# Tuning a minibinder against a fungal PH domain-containing protein

The surface covered by the binder has three parts: a helical stretch near the target's N-terminus, the face of several β-strands, and a loop carrying an arginine and two leucines. The target is a PH domain-containing protein from Trichomonascaceae, possibly a single domain of it, and the binder is a helical protein of 77 residues.

Target sequence: MGKKKNKVKEVDAATKQAYNYAVISRHDTKLAQVFFTSAICNVYKFDIEVGEWDKLNCQGTLFIYSRVSRESNDVGDAKRFPYGLMVLNRLSLDNFILGLTPVSISAKTDEPEMEVKLEDPFLMIQAADGAMYGLWLFHEADRPVAETTIAWCLNQQMS

Starting binder: NKQEYIDKIDLVLEQLKKKDLVKKDKELVEKYKKIFLKLKNSDDVSQKTQDTLLQIADKLIDILFTQVPESAYNFNQ

Predicted structure:
Amino acid sequence: MGKKKNKVKEVDAATKQAYNYAVISRHDTKLAQVFFTSAICNVYKFDIEVGEWDKLNCQGTLFIYSRVSRESNDVGDAKRFPYGLMVLNRLSLDNFILGLTPVSISAKTDEPEMEVKLEDPFLMIQAADGAMYGLWLFHEADRPVAETTIAWCLNQQMS
Amino acid sequence: NKQEYIDKIDLVLEQLKKKDLVKKDKELVEKYKKIFLKLKNSDDVSQKTQDTLLQIADKLIDILFTQVPESAYNFNQ
Repeated sequence: MGKKKNKVKEVDAATKQAYNYAVISRHDTKLAQVFFTSAICNVYKFDIEVGEWDKLNCQGTLFIYSRVSRESNDVGDAKRFPYGLMVLNRLSLDNFILGLTPVSISAKTDEPEMEVKLEDPFLMIQAADGAMYGLWLFHEADRPVAETTIAWCLNQQMS
Repeated sequence: NKQEYIDKIDLVLEQLKKKDLVKKDKELVEKYKKIFLKLKNSDDVSQKTQDTLLQIADKLIDILFTQVPESAYNFNQ
């Protein structure tokens, strides 16, 4: 009987989940739940001055997750960014972290609305600060799922 | 504390020596090891140094657990 192999598989899955949670939480203390992962993602930023895409020195695992405030009177960014996106950069110590603001929240402010659109192979994201990012997910099947996941975050009705 | 993070990184580096890493991963391990040794050998125990050691540990553990083929480093060239 492969009892040892079954135990290792269960521990490996739980270990991986705990590892991902610990890593993300060190870089975003508001982390609540990770609900999307894609193993290999390259990050691009659109350079408005030149009109070209700059490939950032950032490649790694993409995480999309929920965020919560842990304090009752927290004026922190969890109310503005109830969701987050992180690429755990393998190429340097500098990770890519992007807060996600639902349209219902941005409609109450002067800030631009965030948008996501898959223009294959790029998952294009209009960020709240006005920057345009492009995510190129290595696994083609992950691209429409990532688009749907981010769109879901942006369409949540929040107070 | 600093010593706890040093011990963790030392352990991960020993495990990485046992793996047959692709060329790019070997380069990344050497890059992070150089930064680690500078911090390990210094007297600096500041929170900034401890945070950097934790980040180094995260990157090395990612390399240890996640296999990335050499081709994936250049997949959109």

All structures and binding effects here are computed rather than measured, so they may be mistaken.

At the outset, binder helix 2 lies against the target's R90–L93 loop. Helix 3 runs between that loop and the target's helical Y19, V23 and R26, while the short helix 4 and the tail reach the strands around target N42 and W136. Each round mutates the parent sequence, meaning the best design up to that point, and is judged against it.

## Round 1: Y32E

Y32E, in binder helix 2, is predicted to be severely damaging. The tyrosine hydrogen-bonds to the backbone of target R90 and S92 and packs against S92 and L93. With glutamate, the complex cannot be modelled reliably. A likely reason is that a shorter, charged side chain cannot replace a ring lying over leucine.

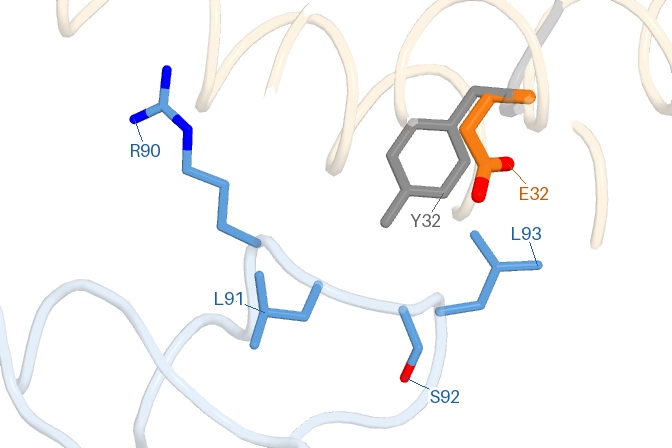
Y32E laid onto the parent's pose near target R90–L93, with the old side chain gray, the new one orange and target residues blue. Each close-up shows one of several predicted models, with close polar atoms joined by dashes; the text goes by what most predictions agree on, which may be fewer bonds.

## Round 2: Y32W and F75Y

Pairing Y32W with F75Y leaves computed binding about level, and the parent stays. Binder W32 keeps the packing on target S92 and L93 and the bond to the R90 backbone, but not the bond to S92. In the tail, F75 lies against target N42 and W136–F138, whereas Y75 rests on F122 and W136. Both changes preserve aromatic character, though their separate effects could be cancelling.

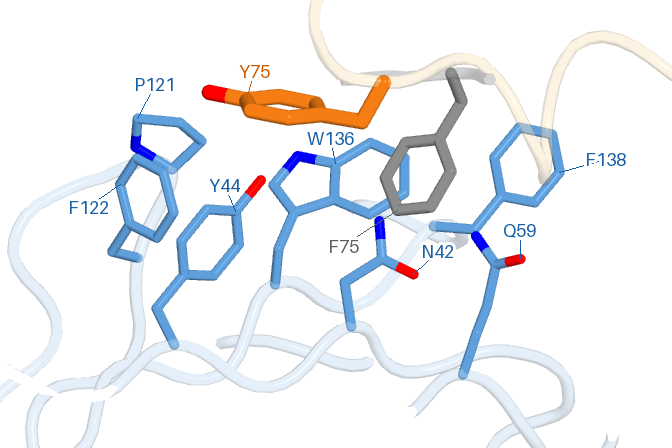
F75Y with target N42, F122, W136 and F138.

## Round 3: N76M

N76M brings a large predicted loss. This tail asparagine hydrogen-bonds to N42, Y44 and K55 on the target's strands and packs against N42 and W136. The methionine variant finds no dependable binding position, perhaps because a longer, nonpolar side chain fits poorly among these polar groups.

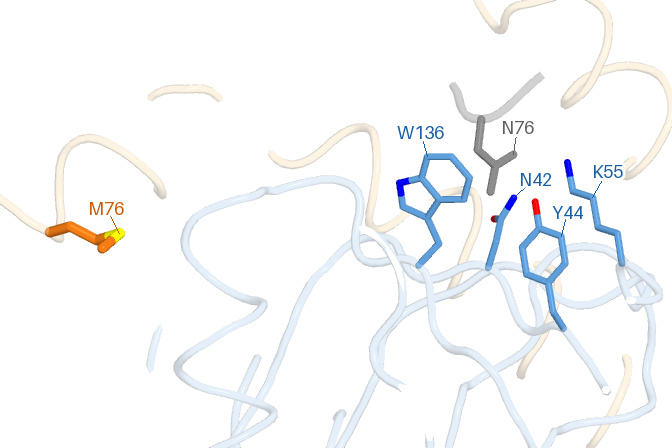
N76M laid onto the parent's pose beside target N42, Y44, K55 and W136.

## Round 4: N76Y

N76Y ranks far worse than the parent. Again the placement is too uncertain to read new contacts. Tyrosine can hydrogen-bond, but its hydroxyl sits at the end of a bulky ring, well beyond the asparagine's amide. Taken with methionine, this suggests that size matters here.

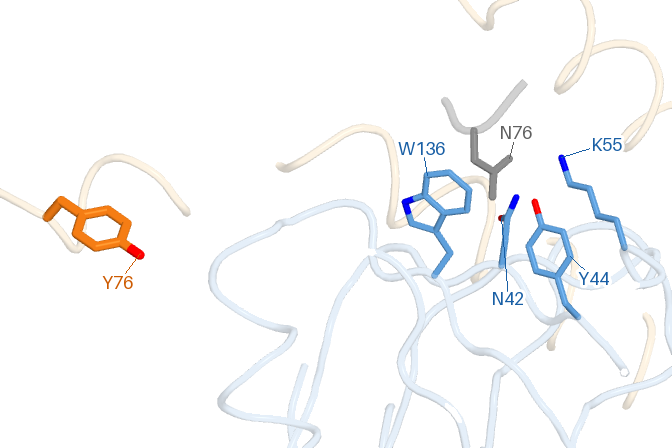
N76Y laid onto the parent's pose beside target N42, Y44, K55 and W136.

## Round 5: F75Y

With F75Y alone, computed binding goes up, and this variant becomes the parent. The ring gives up its packing on target N42, L137 and F138 but stays on W136, now with a hydrogen bond to it, while its backbone bonds to target K55. Binder Q77 also settles against target F122. Binder N76 loses its bonds to N42 and Y44, so these seem dispensable.

A ring with a polar tip plausibly suits this mixed aromatic and polar surface. The result also implies that Y32W offsets the gain in round 2.

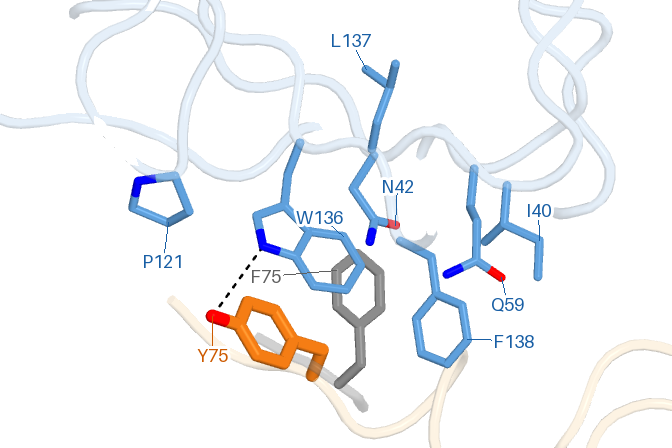
F75Y with target N42, W136, L137 and F138.

## Round 6: L28W

Computed binding goes down sharply with L28W. The helix 2 leucine packs on target L91, and tryptophan reaches both L91 and R90. However, binder V68 and Y73 lose their packing on R90, and Y32 loses its packing on S92. The indole probably crowds its neighbours around the loop.

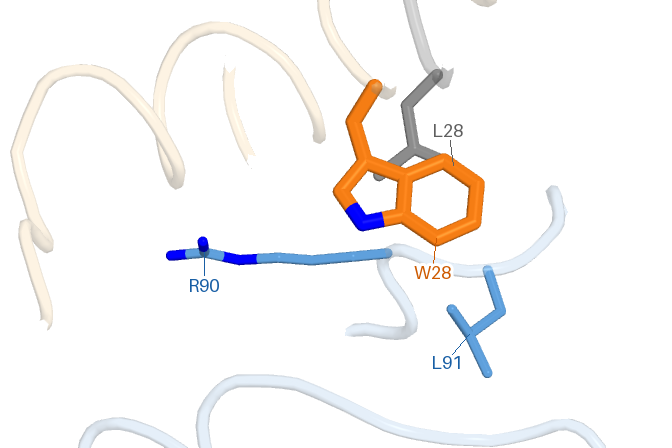
L28W beside target R90 and L91.

## Round 7: Y32N

Y32N is predicted to be very damaging. Asparagine makes no lasting contact with the target, so the tyrosine's backbone bonds and its packing on S92 and L93 all disappear. Binder L28 also comes away from target L91. Since neutral asparagine fails as glutamate does, while tryptophan fares much better, the position appears to need a large ring.

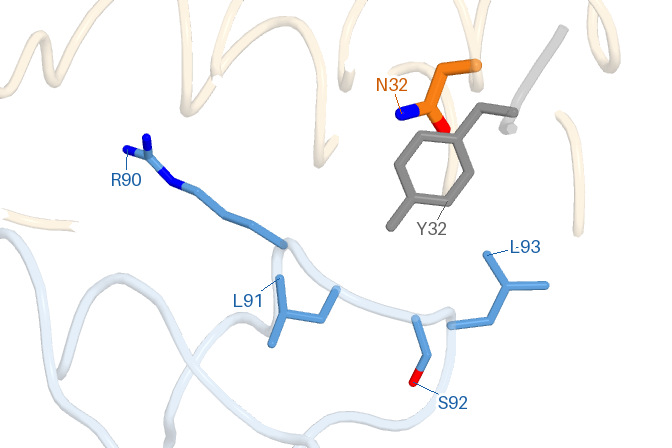
Y32N facing target R90, L91, S92 and L93.

## Round 8: K19Y and F65W

Together, K19Y and F65W rank worse. Binder K19, in a loop, only grazes target V8, and tyrosine there packs on target N6 and K7. At the end of helix 3, W65 keeps the phenylalanine's packing on target V11, K16 and Y19 but loses its backbone bond to K16. Binder T66 also loses its backbone bond to target R90. The extra bulk may displace this end of the helix, but neither mutation can be singled out.

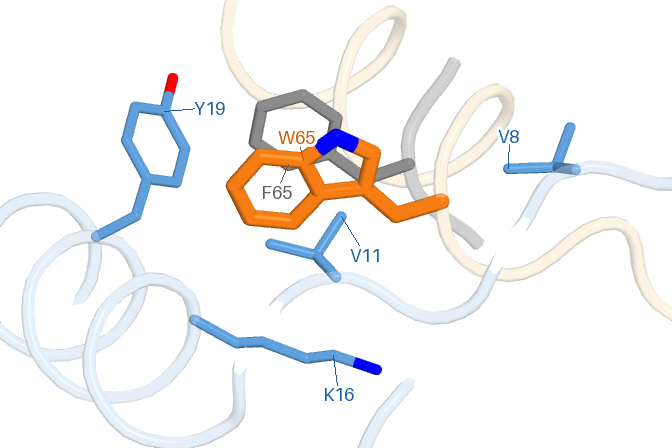
F65W with target V8, V11, K16 and Y19.

## Round 9: D25K

D25K gives a steep predicted loss. The helix 2 aspartate forms a salt bridge with target R90, while lysine holds no stable contact. Binder I63 leaves R90, and F65 leaves target V11 and Y19. The simplest reading is that an attraction to the arginine has become a repulsion.

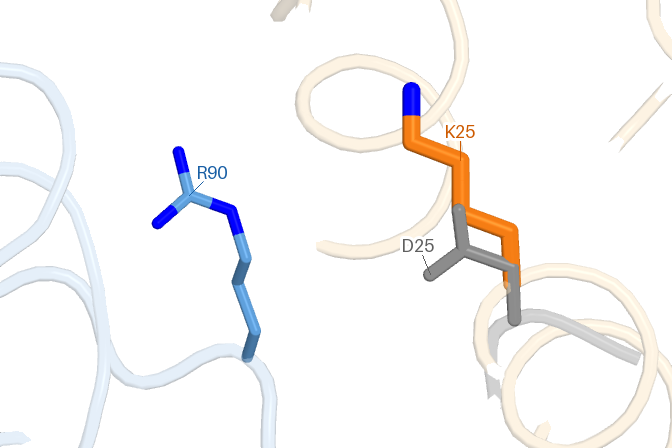
D25K near target R90.

## Round 10: K19F

K19F ranks far below the parent. Binder K19 hardly meets the target, just brushing V8, yet the phenylalanine variant yields no trustworthy complex. The contacts do not explain this. It does raise the possibility that the aromatic residue at this position contributes to the loss in round 8.

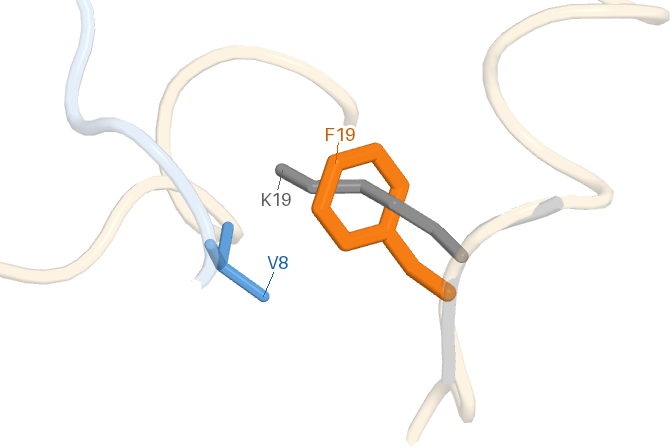
K19F laid onto the parent's pose near target V8.

## Round 11: F65L

F65L is predicted to be tolerated, though without a gain that would change the parent. Leucine keeps the backbone bond to target K16 and the packing on Y19, while giving up packing on V11 and K16. Farther off, binder Y75 loses its bond to target W136. A medium-sized hydrophobic side chain seems sufficient at position 65.

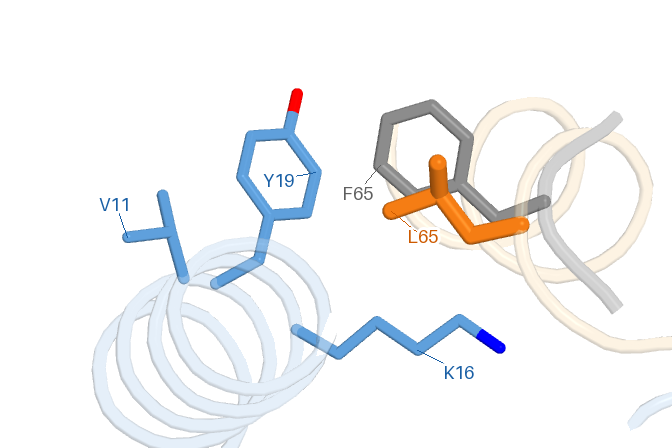
F65L with target V11, K16 and Y19.

## Round 12: Y73V

With Y73V, computed binding drops a long way. The helix 4 tyrosine packs on target Q59, R90 and L91 and hydrogen-bonds to R90, linking the strands to the loop. Valine only just reaches Q59, and binder I63 and T66 also lose contacts with R90. A short, branched side chain apparently cannot span this gap.

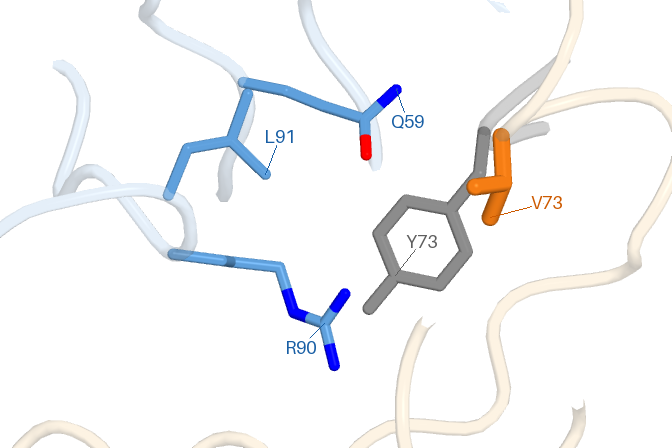
Y73V with target Q59, R90 and L91.

## Round 13: T52Q

T52Q produces a large predicted loss. In helix 3, the threonine makes only glancing contact with target L93, and glutamine has no steady partner. Contacts shift along the helix: binder Q55 picks up L93 and D62 picks up target L88, while F65 comes off target K16. Nothing local accounts for so large an effect.

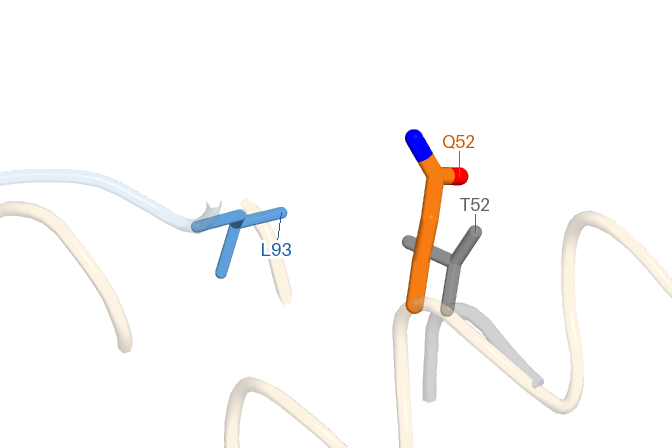
T52Q near target L93.

## Round 14: D25N and I61A

The combination of D25N and I61A ranks much worse. Binder N25 still hydrogen-bonds to target R90, but the salt bridge is gone. In helix 3, A61 still touches target Y19, with less hydrophobic surface than isoleucine offers. Binder I63 and T66 lose their R90 contacts too. Removing the charge would fit the D25K result, although the alanine could be just as responsible.

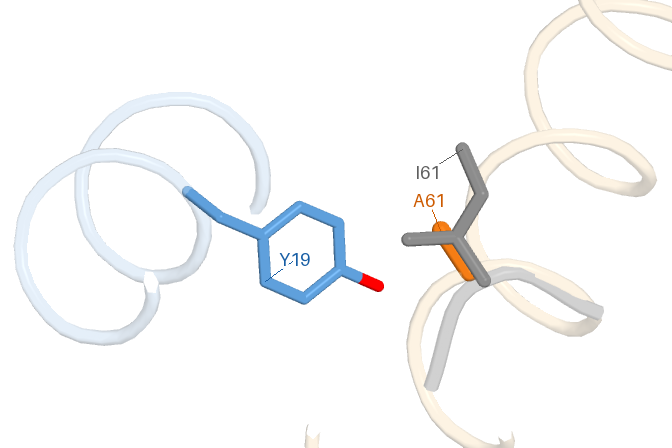
I61A against target Y19.

## Round 15: I63A

I63A is predicted to be damaging. The helix 3 isoleucine packs against target R90, which alanine scarcely reaches. Binder L28 also loses target L91, and F65 loses target V11 and its bond to K16. These scattered changes suggest that the isoleucine helps support the binder's own shape.

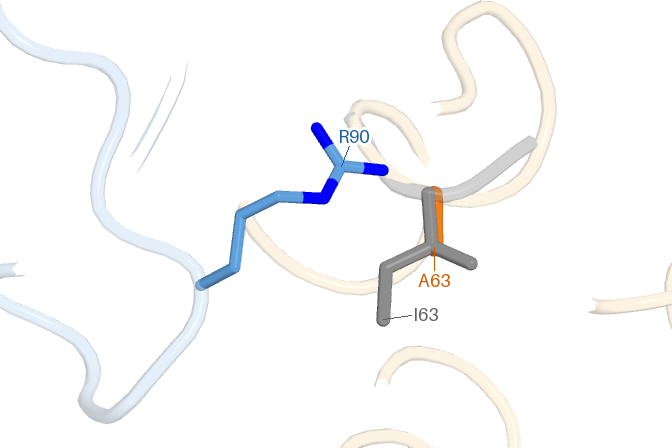
I63A beside target R90, with the parent laid onto the variant's pose.

## Round 16: K31R and Y73W

Computed binding goes down heavily when K31R accompanies Y73W. In helix 2, K31 hydrogen-bonds to the backbone of target L91, whereas arginine merely brushes that residue. W73 preserves the packing on target Q59, R90 and L91 but not the hydrogen bond to R90, and neighbouring A72 loses its bond to Q59. Each mutation keeps the residue's general character yet removes a bond to the loop, so either may be at fault.

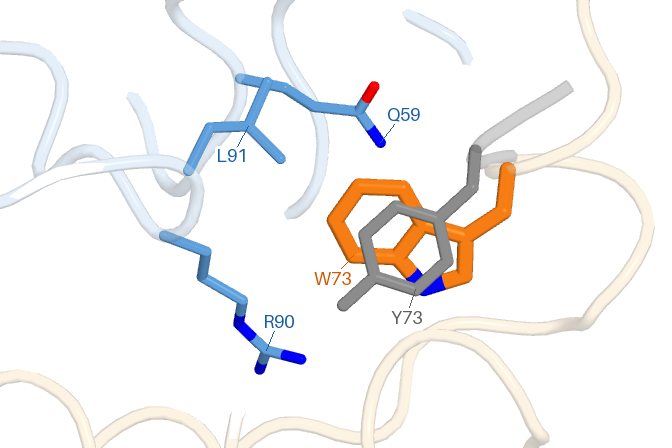
Y73W with target Q59, R90 and L91.

## Round 17: K59D and N76Q

K59D with N76Q is a major predicted loss. Binder K59, in helix 3, hydrogen-bonds to target N95 and the N89 backbone and packs on N89 and L93, while binder N76 bonds to target K55. The variant has no reliable bound arrangement. Aspartate lacks lysine's reach and cannot donate those bonds, and glutamine again enlarges position 76, but their effects cannot be separated.

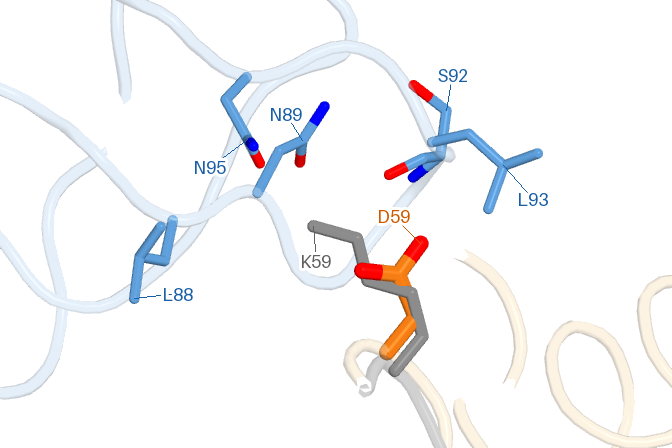
K59D laid onto the parent's pose among target L88, N89, S92, L93 and N95.

## Round 18: D62V and A72V

D62V and A72V together rank worse. Valine at 62, in helix 3, abandons a salt bridge to target R90 and hardly touches it. In helix 4, V72 still packs on target I40 and F138 but loses alanine's backbone bond to Q59, and binder P69 comes off F138. Lost charge pairing and crowding against the strands are both plausible causes.

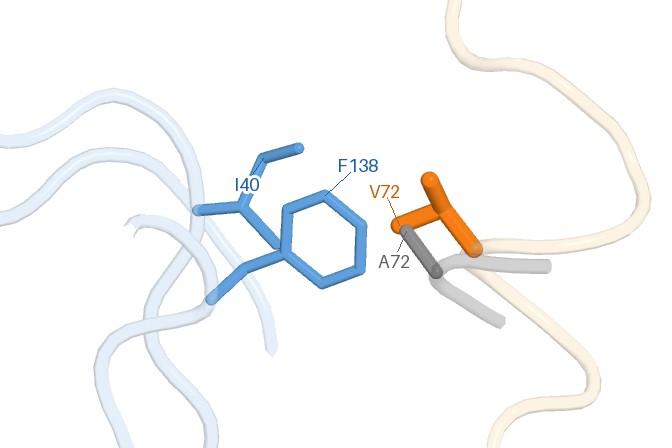
A72V against target I40 and F138.

## Round 19: D58Q and Q77R

D58Q with Q77R is predicted to be advantageous, and both mutations are kept. In helix 3, D58 hydrogen-bonds to target Y19, packs on V23 and forms a salt bridge with R26. Glutamine trades those polar contacts for a hydrogen bond to N20 and packs on Y19, N20, V23 and L88. In the tail, R77 lies on target F122, as Q77 does.

Helix 1 also engages, with binder Y5 on target Y19 and K8 on T15 and Y19, although I63 leaves target R90 and F65 leaves Y19 and its bond to K16. A longer, neutral side chain at 58 may seat the target's helix more snugly, but arginine against an aromatic ring could also contribute, and neither mutation is tested alone.

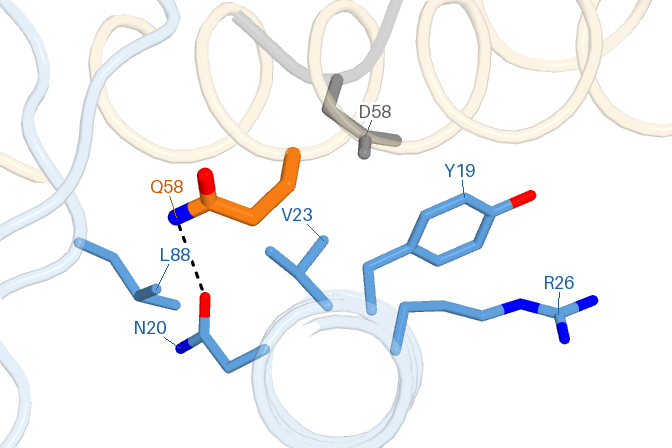
D58Q with target Y19, N20, V23, R26 and L88.

## The resulting design

The best design carries D58Q, F75Y and Q77R. It ranks far better than the start in computed binding, and its interface is predicted with confidence.

Final binder: NKQEYIDKIDLVLEQLKKKDLVKKDKELVEKYKKIFLKLKNSDDVSQKTQDTLLQIAQKLIDILFTQVPESAYNYNR

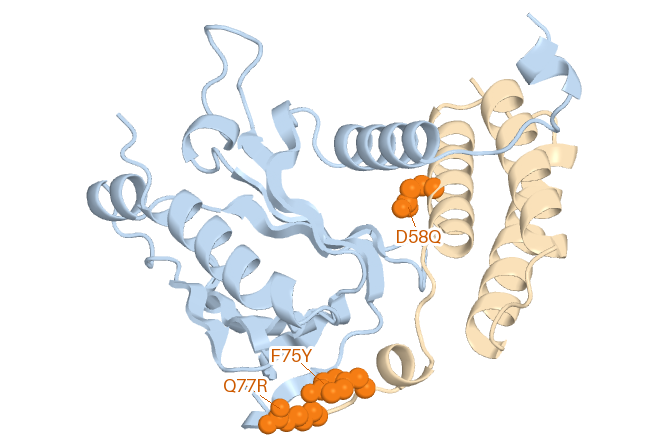
The final complex, with the target pale blue, the binder pale orange and side chains that differ from the start as orange spheres.

## What this target wants from a binder

The predictions favor, above all, a close fit around the target's R90–L93 loop. Binder D25 and D62 pair with R90, Y32 and Y73 supply rings with hydrogen-bonding tips, and a modest leucine at 28 covers L91. Lysines at 31 and 59 bond to the loop's backbone, though the evidence for them and for D62 comes only from paired mutations.

Along the target's helix, the models favor hydrophobic packing from I61 and from phenylalanine or leucine at 65, with a neutral glutamine at 58 beside N20 and V23. On the strands, they favor tyrosine at 75 against W136 and F122. Arginine at 77 also lies on F122, and shares its credit with Q58.

The predictions argue against positive charge at 25, small residues at 32, 63 or 73, and extra bulk at 28 or 76. They also disfavor K19F and T52Q, a reminder that binder positions with little target contact are not necessarily free to change.